User: What is the starting design, and how does it sit on its target?

Advisor: The target is lipid A deacylase from Alcaligenaceae: MQKMTRLACALALAVSGISAAHADNGGVGVRVGATGSMERVEAYWTSPVLWSYQGSDSRPLFDLSLEAGVAYWHARGSRKPSSLWQVAATPMFRWWMTDSVFLEAGIGVSAFNRTRFADKNLSTAFQFSDQLGIGWQMSSSQQIGLRLSHYSNAGIKRPNPGLDMVQLNYRYSF

The binder is a 68-residue minibinder: DEELELRIQLAGVRSALRAQRSIAELPLENPPPKSLEEIAEASRMILERIRQGKRDYAEAVEEILREQ

Structure prediction before any mutation:
Amino acid sequence: MQKMTRLACALALAVSGISAAHADNGGVGVRVGATGSMERVEAYWTSPVLWSYQGSDSRPLFDLSLEAGVAYWHARGSRKPSSLWQVAATPMFRWWMTDSVFLEAGIGVSAFNRTRFADKNLSTAFQFSDQLGIGWQMSSSQQIGLRLSHYSNAGIKRPNPGLDMVQLNYRYSF
Amino acid sequence: DEELELRIQLAGVRSALRAQRSIAELPLENPPPKSLEEIAEASRMILERIRQGKRDYAEAVEEILREQ
């Protein structure tokens, strides 16, 4: 289901030029990345802030939300299989360093639609989702950042080569 | 065996949630990072908590398999 009504309201607020407000209604985003011969694109939803801790100003010192998304991986060259689908759900912690810059991190879970990709044997469809990033709140509704992602099975079944991805992250908050 | 696979997956979810709670304790015990060096140190602490969660998961899986 698309959130067209909420998106329309968020767009109206963005057009109004609200610059200091920090949206708390969740959002949607995209990540695009490339690492080695692999490329990845993800569309994701983020929940509203589920928990936060504030200091003396109005900005939370840190907060927690949930990301859930669907991603497509592509392998360039002759590596096979050349495609892979993934769903992931990752609780994400944001540690605000300034009014607009934050470090984010989380560990969650993901599932792949197959266990082989790009000449790698992942061994299991279930993989941990390890996320680390830095982000910038550009306006009341828009964030950009860099995201480092690692997916592995924690060694419970070998081989466990893991998948790594360096990504640009864009989020639109409702 | 579907029941076994589900037990292993649930252990993974439980371990991830435990590790996430451990990460959430860092800002309660440490000031926010202010420099690139402090960001690197904060990142190392986060990664250590993630690694511990994965070790806990591996131990839980070994216990599940031992019960079979």
């Amino acid at each position: 289901m698309q959130k067209m009504t909420r998106l329309a309201c968020a767009l109206a607020l963005a057009v109004s030029g609200i610059s200091a407000a920090h949206a708390d209604n969740g959002g949607v985003g995209v990540r695009v990345g490339a690492t080695g011969s692999m490329e990845r694109v993800e569309a994701y939803w983020t929940s509203p802030v589920l928990w936060s801790y504030q200091g003396s100003d109005s900005r939370p010192l840190f907060d927690l939300s949930l990301e859930a998304g669907v991603a497509y991986w592509h392998a360039r060259g002759s590596r096979k299989p050349s495609s892979l689908w993934q769903v992931a759900a990752t609780p994400m912690f944001r540690w605000w360093m300034t009014d607009s810059v934050f470090l984010e991190a989380g560990i969650g879970v993901s599932a792949f639609n197959r266990t082989r990709f790009a000449d790698k044997n992942l061994s299991t469809a279930f993989q941990f989702s390890d996320q680390l990033g830095i982000g910038w709140q550009m306006s009341s509704s828009q964030q950009i950042g860099l995201r480092l992602s690692h997916y592995s099975n924690a060694g419970i079944k070998r081989p466990n080569p893991g998948l790594d991805m360096v990504q640009l992250n864009y989020r639109y908050s409702f | 065996d579907e029941e076994l696979e589900l037990r292993i997956q649930l252990a993974g979810v439980r371990s991830a949630l435990r590790a996430q709670r451990s990460i959430a304790e860092l800002p309660l015990e440490n000031p926010p990072p202010k420099s690139l060096e402090e960001i690197a140190e904060a990142s190392r602490m986060i990664l250590e908590r993630i690694r511990q969660g994965k070790r806990d998961y591996a131990e839980a899986v070994e216990e599940i398999l031992r019960e079979q």

Two helices lie across the target's strands. The first uses A16, A19 and I23 against the target's I107, G108 and F93. The connecting loop lays P32 and P33 on the target's W95. The second helix runs past the target's D130 to F128, A154 and I156. All structures and binding effects here are computed, and only experiments could confirm them.

User: With that design as the reference, what does the binder mutation P32Y do?

Advisor: Computed binding goes down sharply. P32 rests against the target's L61 and W95, and the tyrosine variant has no reliable pose. Its large ring may be hard to accommodate here.

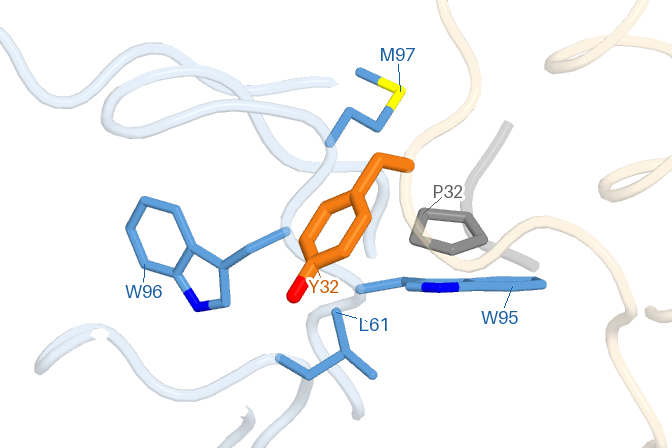
P32Y, overlaid on the earlier pose, near L61, W95, W96 and M97, with the old side chain gray, the new one orange and target residues blue. These views use one predicted model apiece and draw its polar contacts as dashes; only those that persist from model to model count as bonds in the text.

User: And P33S?

Advisor: It is a far poorer predicted binder. P33 touches the target's W95 and M97, whereas the serine variant cannot be placed with confidence. Proline probably supplies both a nonpolar surface and a stiff backbone.

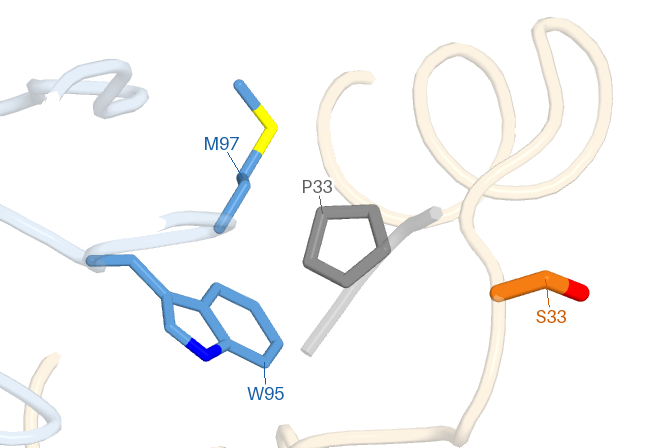
P33S, overlaid on the earlier pose, near the target's W95 and M97.

User: What about L28Y+Y57L?

Advisor: The pair ranks much lower, and its placement is uncertain. L28 has no lasting target contact, but Y57 lies against the target's F128, A154 and I156. Losing that aromatic ring could matter, though the two effects cannot be separated.

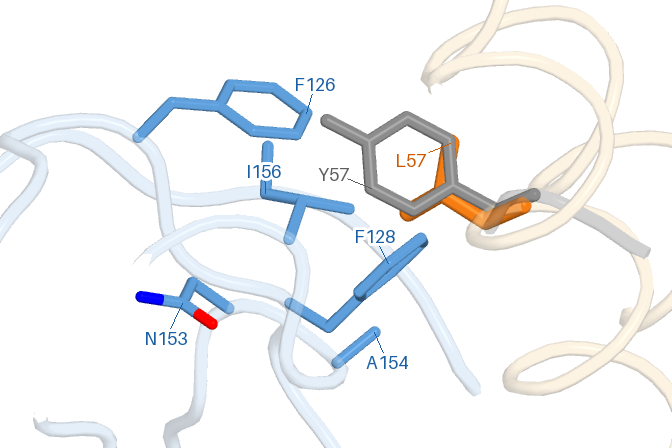
Y57L, overlaid on the earlier pose, near the target's F126, F128, A154 and I156.

User: How does P33L+Y57R fare?

Advisor: It underperforms badly in silico, with no dependable pose. It removes the loop proline from the target's W95 and M97 and puts a charge where tyrosine meets nonpolar groups. Either could be costly.

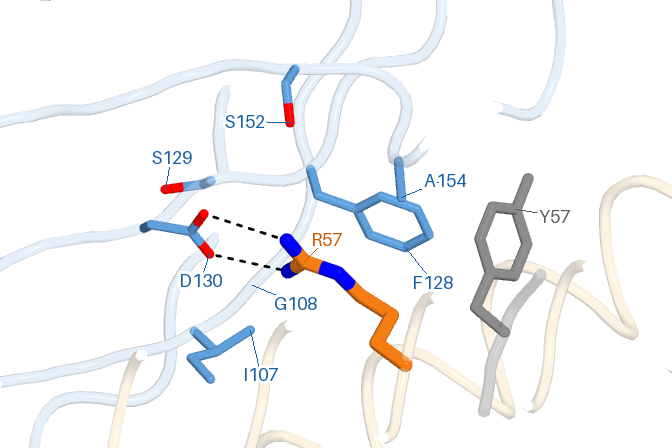
Y57R near the target's I107, F128, D130, S152 and A154.

User: L26T+V61L?

Advisor: This is predicted to be strongly deleterious. L26 touches the target's W95, and V61 its I156. Threonine is more polar and leucine larger, but no clear pose emerges to show which matters.

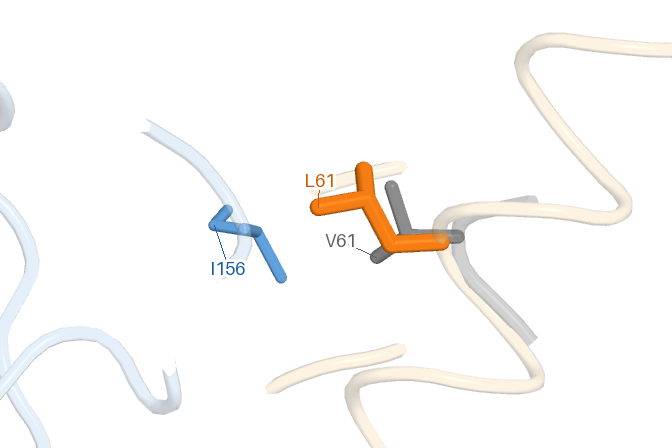
V61L, overlaid on the earlier pose, near the target's I156.

User: What happens with N30H+K54E?

Advisor: Computed binding falls steeply. H30 leaves the target's W95 to touch L61 and hydrogen-bond to R59, while the binder's P27 and P32 also lose W95. E54 gives up lysine's salt bridge to the target's D130 and hydrogen bond to S152, placing like charges close together. Either the rearranged loop or the charge reversal could contribute.

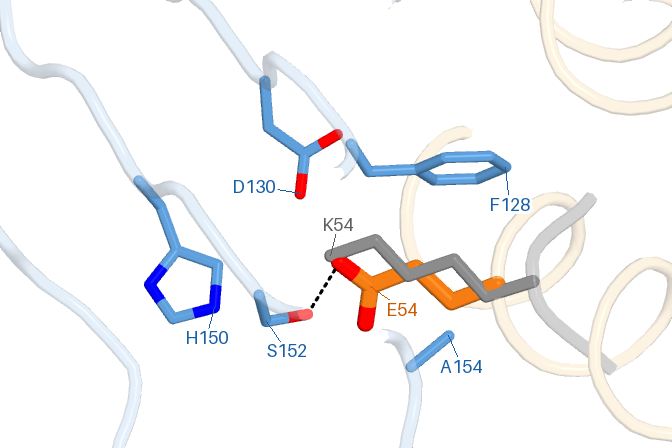
K54E near the target's F128, D130, S152 and A154.

User: And Q9R+L28I?

Advisor: It ranks far lower and has no convincing pose. Neither original residue holds a steady contact with the target, so the contacts do not explain the loss.

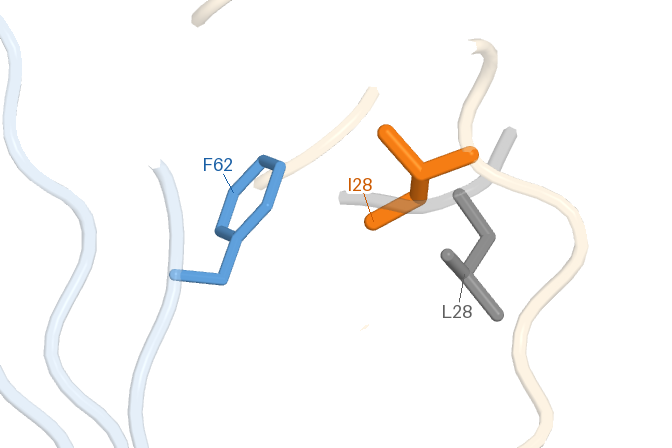
L28I near the target's F62.

User: What does A16M do?

Advisor: It makes a much poorer predicted binder. A16 fits against the target's I107, G108 and F128, and the methionine variant finds no reliable placement. A small side chain probably lets the helix approach the strands closely.

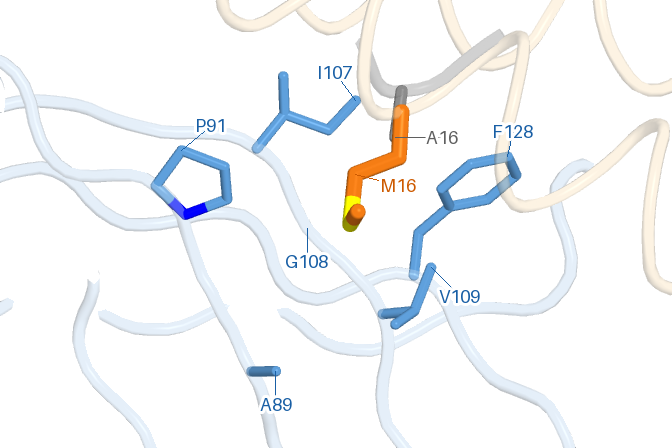
A16M, overlaid on the earlier pose, near the target's P91, I107, G108 and F128.

User: And S15A?

Advisor: It outperforms the reference in silico and replaces it. Neither residue steadily touches the target in this comparison. Alanine favors helices more than serine does, so the gain may be indirect.

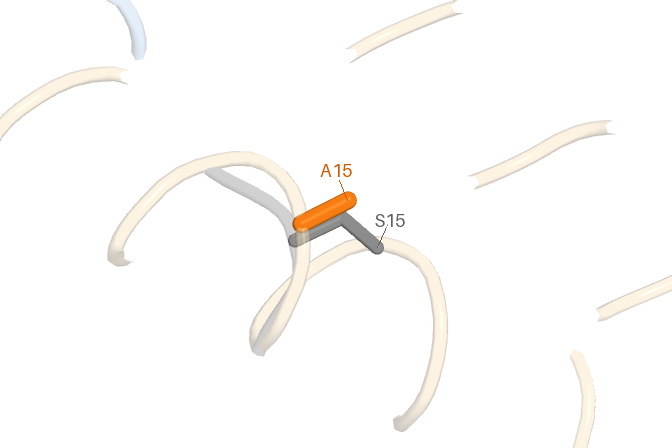
S15A, with no target residue close enough to be drawn.

User: On that background, how does P27M+K54E do?

Advisor: Computed binding goes up, and both mutations join the reference. M27 keeps proline's contacts with the target's F62, F93 and W95, and its flexible nonpolar chain may suit those rings. The binder's P32 gains the target's W96 and M97, and L47 gains L132, although L26 loses W95.

E54 again loses the salt bridge and sits near the target's D130, while still touching F128 and A154. That bridge is evidently dispensable here, but neither mutation can be credited alone.

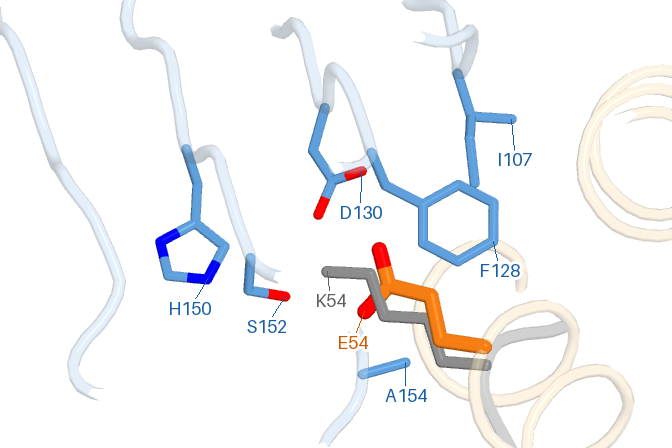
K54E near the target's I107, F128, D130, S152 and A154.

User: What about Q9M?

Advisor: It is predicted to be neutral and is not kept. Neither side chain steadily reaches the target, so the added nonpolar surface seems to go unused.

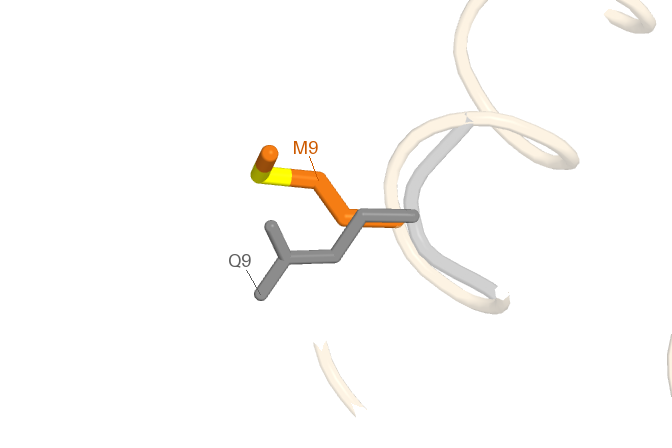
Q9M, with no target residue close enough to be drawn.

User: A42N?

Advisor: It ranks about level, leaving the reference unchanged. Alanine only grazes the target's W95 and L103. Asparagine rests against W95, with no evident benefit.

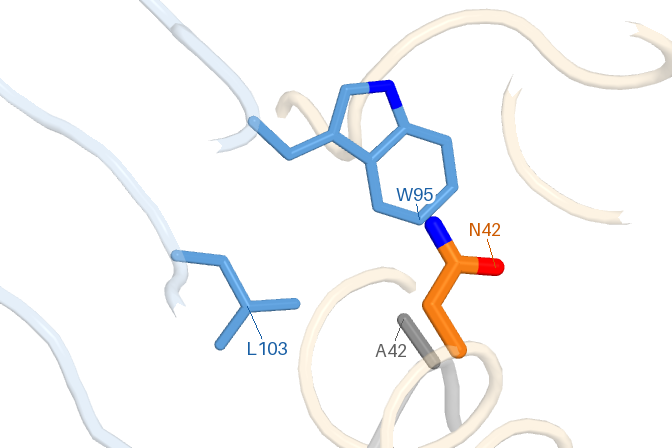
A42N near the target's W95 and L103.

User: And P33V?

Advisor: Computed binding drops a long way. Valine only brushes the target's W95 and M97, and the binder's P32 loses M97 too. With serine also failing here, proline's shape and backbone constraint seem more important than nonpolar character alone.

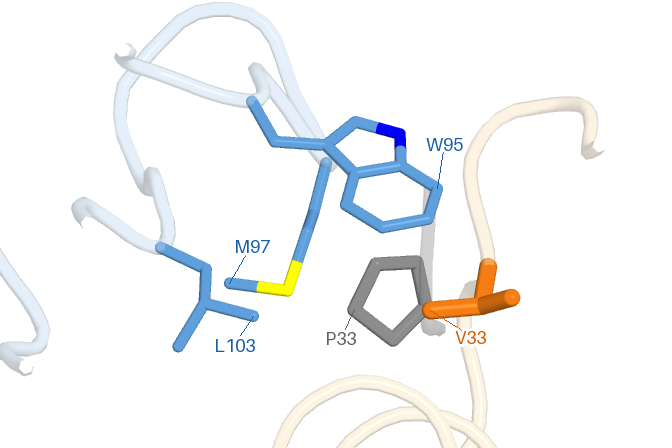
P33V near the target's W95, M97 and L103.

User: How does Q20I+I50H compare?

Advisor: It performs about equally in silico and is not adopted. I20 trades hydrogen bonds with the backbone of the target's P91 and I107 for added packing on G106 and I107. H50 keeps the target's I107 and D130 and adds hydrogen bonds to the backbone of G106 and Q131. Gains and losses may cancel.

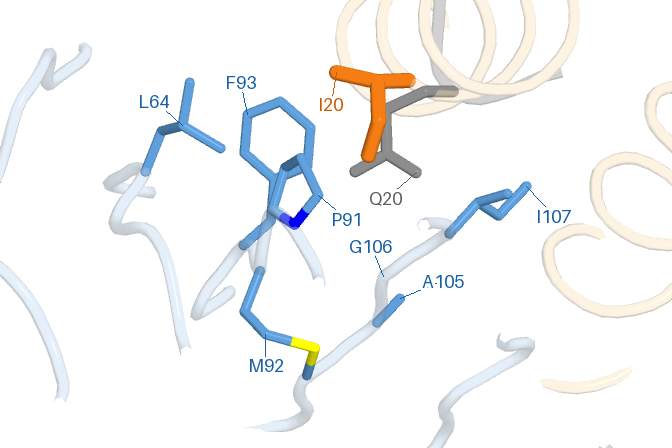
Q20I near the target's P91, F93, G106 and I107.

User: What about Q20S+Y57F?

Advisor: This is a better predicted binder and becomes the reference. S20 drops glutamine's hydrogen bonds to the target backbone and touches only F93. F57 retains tyrosine's contacts with the target's F126, F128, A154 and I156, a nonpolar patch that seems not to need the hydroxyl. The binder's I46 also gains the target's W95, and E54 gains I107. The helices may settle more snugly, but the trial isolates neither mutation.

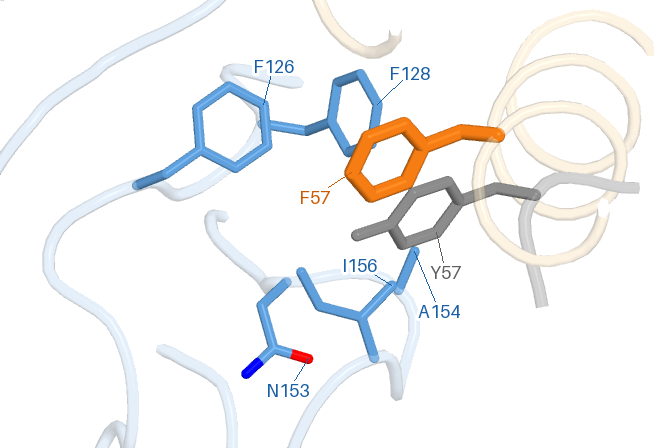
Y57F near the target's F126, F128, A154 and I156.

User: L26V+L28A?

Advisor: Computed binding hardly moves, so the reference stays. L26 has no steady contact by now, and valine only skims the target's W95. L28 lies against the target's Y53 and F62, while alanine keeps just F62. Both positions appear to tolerate trimming in this design.

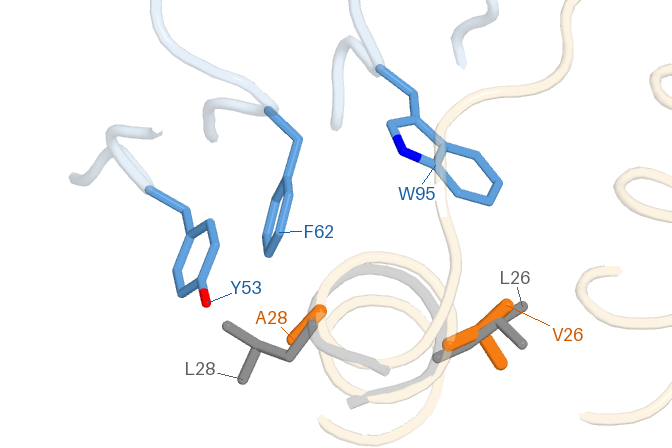
L26V+L28A near the target's Y53, F62 and W95.

User: And L28Q+P32S?

Advisor: The pair is predicted to be neutral and is not carried forward. Q28 still meets the target's Y53 and F62. S32 loses the target's L61 and M97 but keeps W95 and hydrogen-bonds to the backbone of W96, which may compensate.

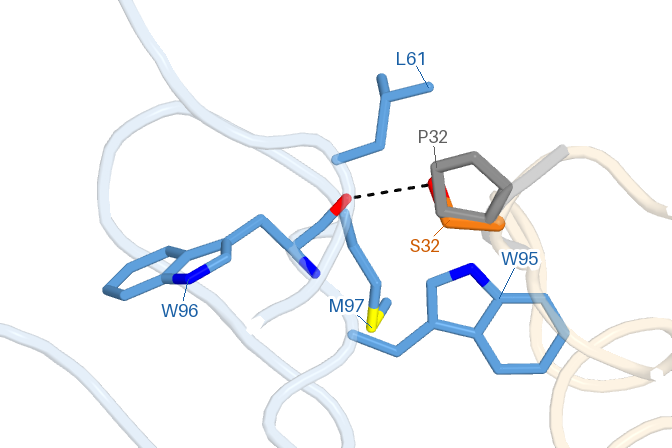
P32S near the target's L61, W95, W96 and M97.

User: What does P32Y do on the current reference?

Advisor: It ranks far lower here too. Proline touches the target's L61, W95, W96 and M97, while tyrosine retains only L61. Since serine is tolerated alongside L28Q, bulk is the likelier problem.

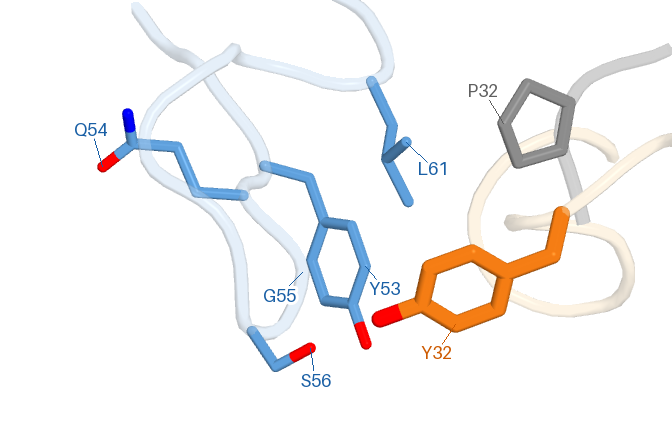
P32Y, with the old binder overlaid on the new pose, near the target's Y53, Q54, G55, S56 and L61.

User: Which design comes out best overall?

Advisor: The one carrying S15A+Q20S+P27M+K54E+Y57F: DEELELRIQLAGVRAALRASRSIAELMLENPPPKSLEEIAEASRMILERIRQGERDFAEAVEEILREQ

It is a far better predicted binder than the start, with a confidently modelled interface.

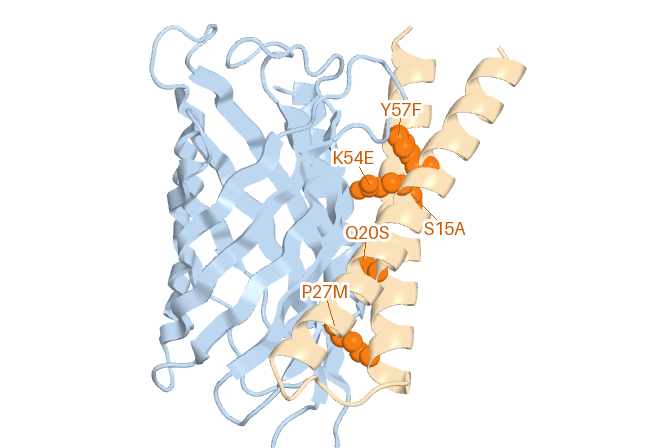
The whole final complex, target pale blue and binder pale orange, with side chains that differ from the start as orange spheres.

User: So what does this target want from a binder?

Advisor: The predictions favor close, mostly nonpolar packing in three places. Against the target's I107, G108 and F128, the first helix does best with small residues, A15 and especially A16. Around the target's F62, F93, W95 and M97, the favored design presents I23, M27 and a loop with proline at 33 and a compact residue at 32. On the target's F126, F128, A154 and I156, it places an aromatic ring at 57, with V61 beside it. The support for M27 and F57 comes from paired mutations.

Glutamine's hydrogen bonds at binder position 20 and the salt bridge from 54 appear optional. The predictions argue against bulk at 16 or 32 and against replacing P33, and more tentatively against losing the ring at 57.